Biochemist: A tryptophan sits in a helical stretch of this site on stress response protein NhaX, from Pectinidae, and we have an 87-residue minibinder to set against it.

The target is: MVVLICMDGSKHSDYALKYYRDHIHQQSNRVYVVHCAHYHTEHWQTFSMTPADSAVLQSMIDKDIERISKVVTHLKATIDDLQLTAEIIKVHGNPGHALVEKSKTIGASMIVVGSRGVGTVRRTFLGSVSDYLVHHAHMPVLVCKHPQDI

The starting binder is: MRRRGRRRVEVVILAPGADDLAEAIELLREALRVLRDRARGYRVEFRGGRTIFRLTYEVDPESEEDRRVYRMLRELEERNRRLARRR

Modelled complex:
């Protein structure tokens, strides 16, 4: 079957991948690790710029590029450590929407996601991405709770 | 020294789909480096899965340095067009 694994570089998404590998994975499965690579393009200044604004914009772009590169490097290392064969795909935009759209495009039979991600507030049961997927995905969603969240 | 001769020009960078966004952002970053303090506006637009970056800038057609900047950005747009066609 085709499996989409949502990863954002957090301990929660790493746990979700490990849980999938340890309990669900079969050699015949085709695994896609999908990261919603968020460039904060909507937060960058628009319309009118001074020279100082140009330097700020360039700095914000550089920070986003570096942040995403670090996440991708982490994902590659995690996949290799688990001895998985997986394709890494980057998507853009709103994470929940982009992940649902990608799951349809690749014909995923299952989505695997951590219950929380980067920046999730501890007092909620599910992070915004996992909550969105549970309500809107067109296929089964496995939500993996990290032991520290229990 | 002719202020009336300064032109306001736009460089447009297209990411046709999500998989093209990283490369388009590298082109945007390159364009900003070339422009330095000439940039005057920035817009981003999301349409039908596409991402469109628009940078507005000013050049003096009588300035050799500004003509070089214009040529560099035209070449950058051509590189982007070739990428968009490969999709």

Structural biologist: All structures here are computed, and each swap's effect is inferred from those predictions, not measured. The binder starts with its first helix along the site, beside a loop and two strands that also reach the target. Each step is compared with the working design, the best so far.

Biochemist: I need a binder at least as good as the starting one. Does L28F clear that bar?

Structural biologist: No, it is predicted to fall short. L28, in the binder's first helix, rests against target W44 and I61, and the variant has no reliable placement. Phenylalanine is also hydrophobic, so its larger, flatter shape may be the problem.

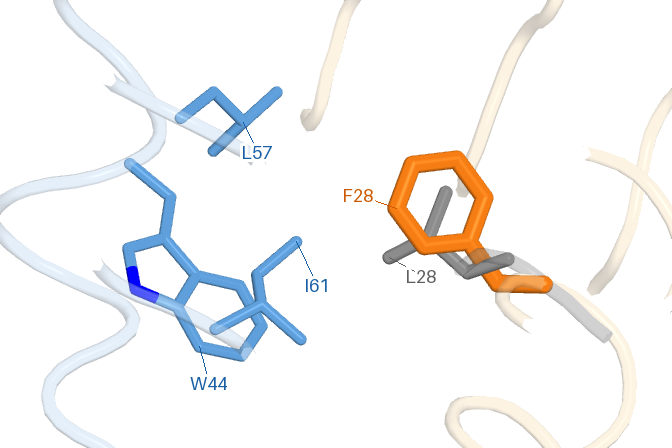
L28F near target W44, L57 and I61, with the old side chain gray, the new one orange and target residues blue. Dashes in these pictures mark polar contacts in a single prediction; only those that persist from model to model count as bonds in the text.

Biochemist: Does A22V+R36P bind more tightly than the working design?

Structural biologist: No, predicted binding is weaker. The binder's helical A22 grazes target Y39, and its loop residue R36 makes a backbone hydrogen bond to target S54. The new contacts are uncertain. Valine suits helices less well and proline restricts the backbone, so either could be responsible.

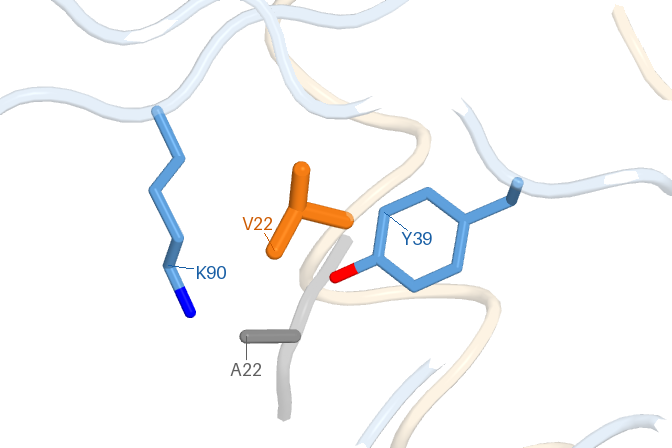
A22V beside target Y39 and K90.

Biochemist: Does L21N tighten or loosen the modelled complex?

Structural biologist: It loosens it greatly. L21 on the binder's helix lies against target Y39 and H92. The variant cannot be placed with confidence, but a polar amide probably covers those rings poorly compared with leucine.

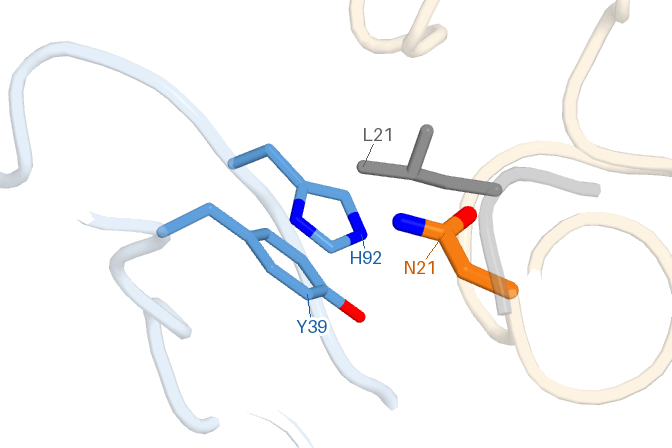
L21N beside target Y39 and H92.

Biochemist: Should I expect F53I to leave binding intact, or change it?

Structural biologist: Expect a change for the worse. F53, on the binder's third strand, leans on target T41. Isoleucine may lack the ring's reach, though there is no dependable structure to confirm that.

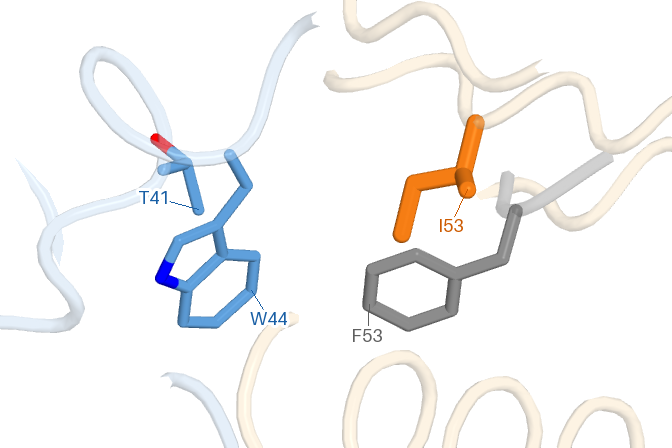
F53I near target T41 and W44.

Biochemist: Is R33L+R40Y+Y42S+V44I at least as good as the working design?

Structural biologist: No, it falls far short in the prediction, with no clear docking. On the binder's second strand, Y42 meets target W44 and L57, and R40 pairs backbones with target M49. Binder R33 and V44 only brush the site. Losing the ring at 42 is a plausible cause, but this step doesn't isolate it.

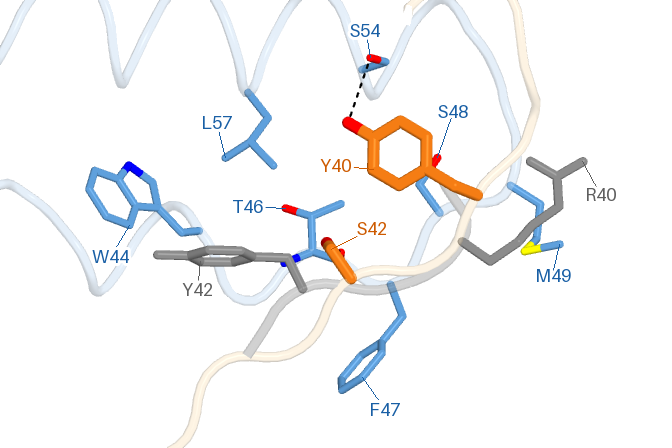
Y42S and R40Y near target W44, F47, M49 and L57.

Biochemist: Does D19Y+R36A bind more tightly?

Structural biologist: No, computed binding is weaker. Binder helix position 19 trades a faint contact with target K102 for one with H92. In the loop, A36 barely reaches target S54, where R36 has a backbone hydrogen bond. That loss may matter, though D19Y could contribute.

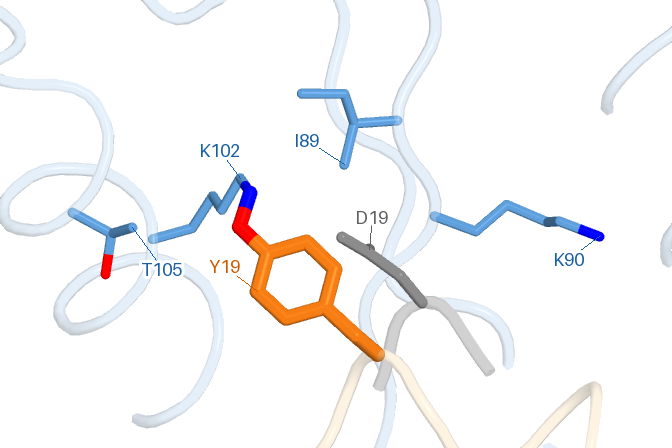
D19Y near target K90 and K102.

Biochemist: Does G41Y tighten or loosen the complex?

Structural biologist: Neither; predicted binding is about the same, so G41 stays. This glycine in the binder's second strand skims target F47 and M49. Tyrosine settles against F47, but the added contact brings no evident benefit.

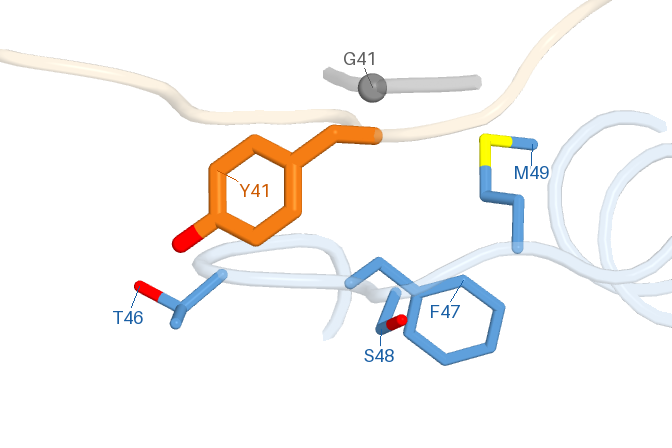
G41Y beside target F47 and M49.

Biochemist: Would Y42F leave binding intact, or change it?

Structural biologist: It changes predicted binding for the better and enters the working design. Either ring sits against target W44 and L57, and this hydrophobic patch may prefer one without a hydroxyl. Binder V44 also gains a backbone hydrogen bond to target Q45, suggesting the strand seats better.

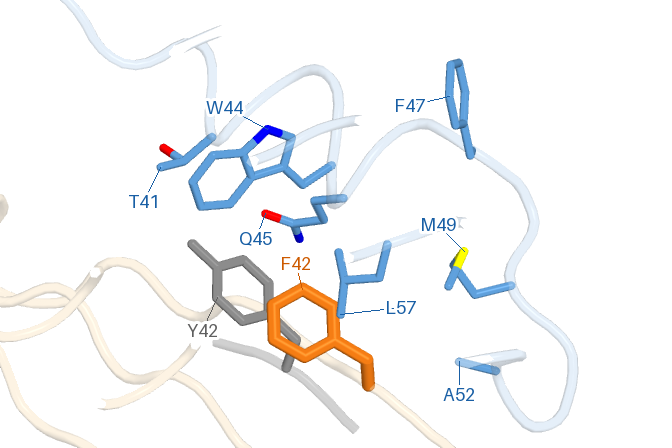
Y42F among target W44, Q45, M49 and L57.

Biochemist: Does I25F+R29M clear that new bar?

Structural biologist: No, it is predicted to miss by a wide margin. On the binder's helix, I25 contacts target Y39 and W44, while R29 lies along target I61 and I65 and forms a salt bridge with D62. No trustworthy arrangement emerges. Phenylalanine may crowd the aromatics, and methionine cannot keep the charge pairing.

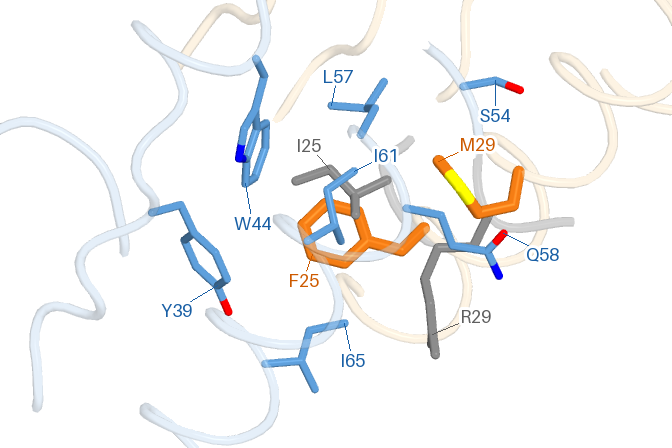
I25F+R29M near target Y39, W44, I61 and I65.

Biochemist: Does L32Y+V44Q hold the target more tightly?

Structural biologist: No, modelled binding is far weaker. L32 on the binder's helix nestles among target S54, L57 and Q58, and binder V44 touches and hydrogen-bonds to target Q45. The variant's position is unresolved; tyrosine may be too bulky, or glutamine too polar.

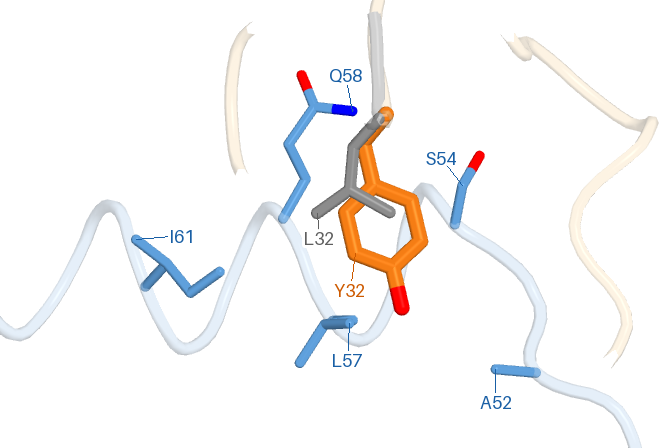
L32Y laid onto the earlier design's pose, near target S54, L57 and Q58.

Biochemist: Does L21M+L32H+R40F+F42M tighten or loosen things?

Structural biologist: It loosens the computed complex sharply, leaving no convincing fit. Binder L21 on target Y39, L32 on L57, and F42 on W44 and L57 all change together, as does R40, whose backbone now pairs with target A52. Disrupted hydrophobic packing is likely, but I can't blame one swap.

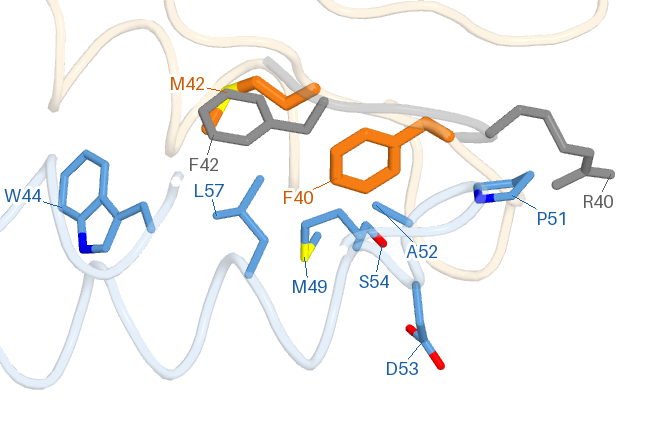
F42M and R40F laid onto the earlier design's pose, near target W44, A52 and L57.

Biochemist: Should binding stay intact with E26A+L32H+G41Q+F42I?

Structural biologist: Expect it to get much worse. Binder E26 and G41 hardly touch the target, so I suspect the other swaps: a polar histidine replaces leucine beside target L57, and the ring against target W44 disappears. Without a credible placement, that remains inference.

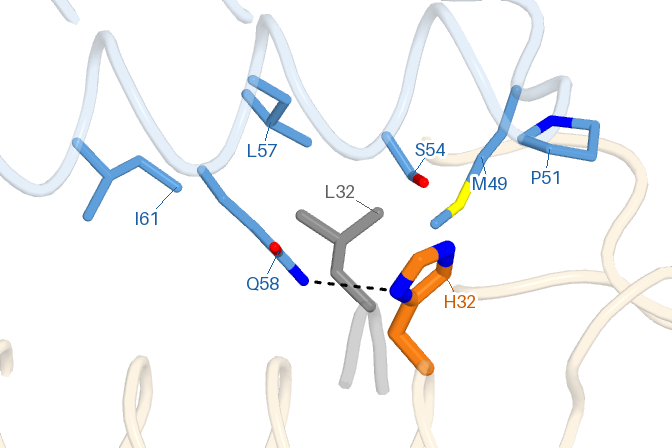
L32H near target S54, L57 and Q58.

Biochemist: Does L32G+R36L at least match the working design?

Structural biologist: No, the prediction puts it far below, with its contacts undetermined. Glycine removes the side chain lying against target S54, L57 and Q58 and may destabilize the binder's helix. R36L might also disturb the loop's backbone bond to S54.

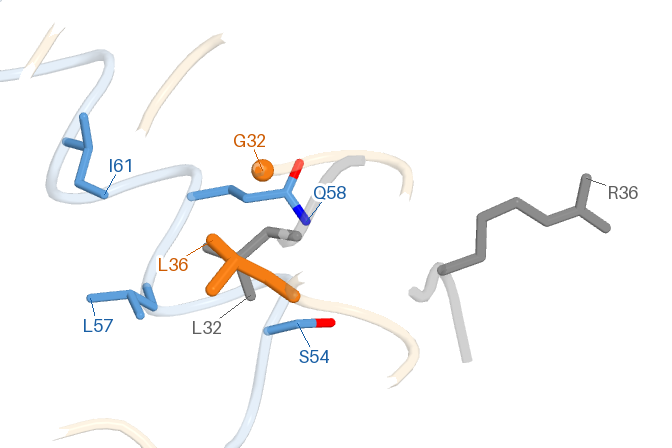
L32G+R36L near target S54, L57, Q58 and I61.

Biochemist: Is A18D+F53Y a tighter binder?

Structural biologist: No, it is predicted to be weaker. Binder helix position 18 stays against target H92, while Y53 keeps target W44 but loses F53's contact with T41. Either the new charge or the added hydroxyl could be costly to shield from water.

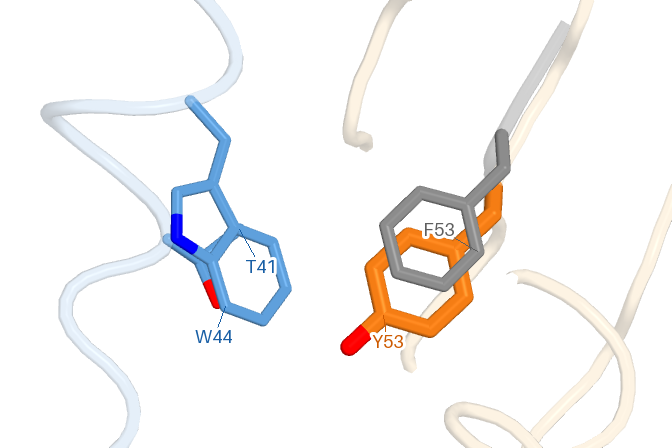
F53Y beside target T41 and W44.

Biochemist: Does G17N+R50V+R81L+L83A tighten or loosen the complex?

Structural biologist: Neither; modelled binding is essentially unchanged, and the swaps aren't kept. They lie in a binder loop, the third strand and the second helix, with no persistent target contact before or after, which probably explains it.

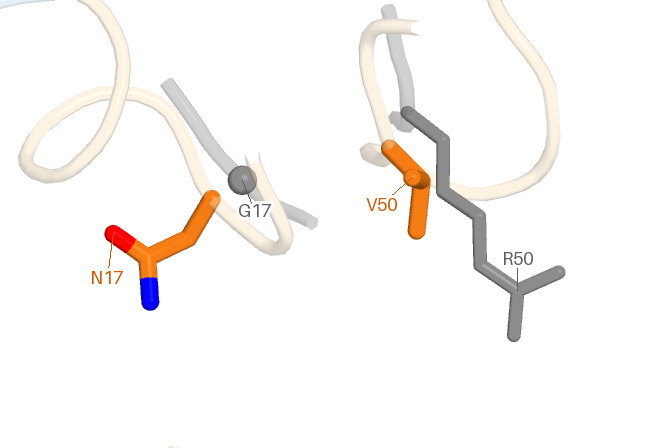
G17N and R50V, with no target residue close enough to draw.

Biochemist: Should I expect A18N+A22G+R29S+V44L to change binding?

Structural biologist: Yes, for the better in the prediction, and all four join the working design. S29 gives up arginine's packing and salt bridge but hydrogen-bonds to target Q58 and D62, including a backbone bond to Q58. L44 rests on target T41 and Q45, without valine's backbone bond. N18 eases off target H92, and G22 lightly touches Y39 and H92.

Elsewhere, binder D19 gains a salt bridge with target K102, and binder R33 a backbone hydrogen bond to Q58. Smaller residues at 22 and 29 may let the helix settle better, but the credit belongs to the group.

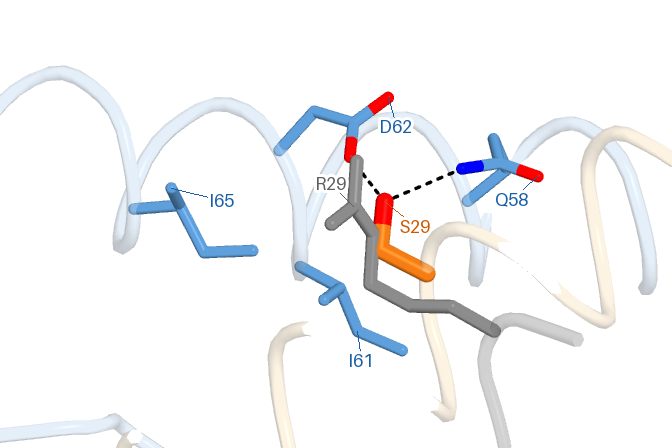
R29S among target Q58, I61, D62 and I65.

Biochemist: Does L28F+L32Q measure up to that design?

Structural biologist: No, predicted binding falls short. F28 keeps the contact with target I61, while Q32 exchanges packing on target L57 and Q58 for a hydrogen bond to Q58. The binder shifts: its L21, E23 and E26 pick up target T41, H92 and Y39, respectively, but its D19, L21 and I25 lose K102, H92 and I65. The gains apparently don't repay the losses.

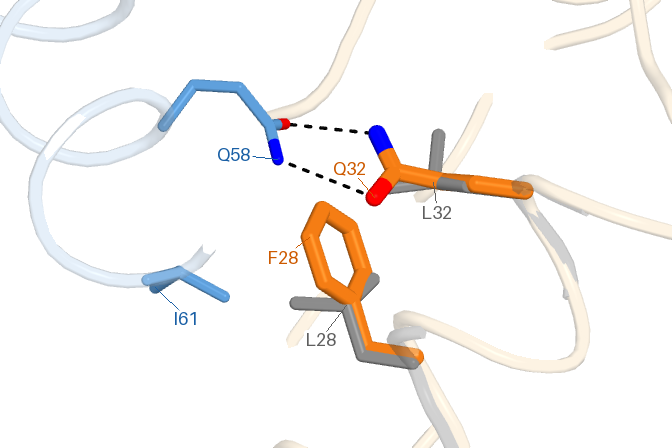
L28F+L32Q near target Q58 and I61, with the old binder laid onto the new pose.

Biochemist: Does F46P+S63D bind more tightly?

Structural biologist: Yes, it is predicted to, and both swaps are kept. F46, on the binder's second strand, only grazes target T41 and Q45. P46 has no lasting target contact, nor does binder loop position 63 in either form. The contacts don't explain this gain.

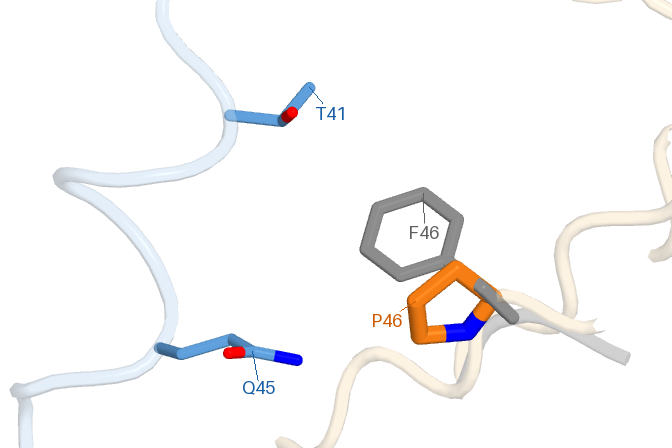
F46P near target T41 and Q45.

Biochemist: Which design is best overall?

Structural biologist: The one carrying A18N+A22G+R29S+Y42F+V44L+F46P+S63D. It is predicted to be far better than the start, with a confidently modelled interface.

Its sequence is: MRRRGRRRVEVVILAPGNDDLGEAIELLSEALRVLRDRARGFRLEPRGGRTIFRLTYEVDPEDEEDRRVYRMLRELEERNRRLARRR

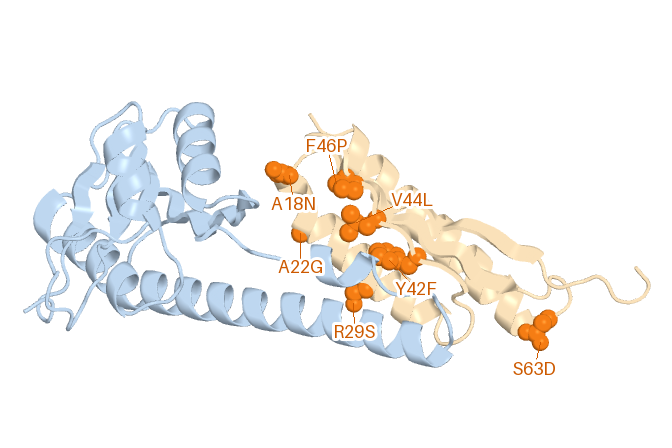
The whole final complex, with the target pale blue, the binder pale orange and side chains that differ from the start as orange spheres.

Biochemist: So what does this target want from a binder?

Structural biologist: The predictions favor a helix with an aliphatic face: binder L21 on target H92, I25 on Y39, W44 and I65, L28 on W44 and I61, and L32 on L57 and Q58. From the strands, they favor phenylalanines at 42 and 53 against target W44, and accommodate L44 on T41 and Q45, with the backbone bond to Q45 restored in the final design.

Polar contacts border that core: binder N18 with target H92, D19 with K102, S29 and R33 with Q58 and D62, and R36 with S54. Their separate worth isn't established.

The predictions argue against asparagine at binder position 21, phenylalanine at 28 and isoleucine at 53. Replacing L32 or R36, or removing the ring at 42, also fares badly each time, though always alongside other swaps. They favor keeping the hydrophobic core closely fitted, without extra bulk or polarity.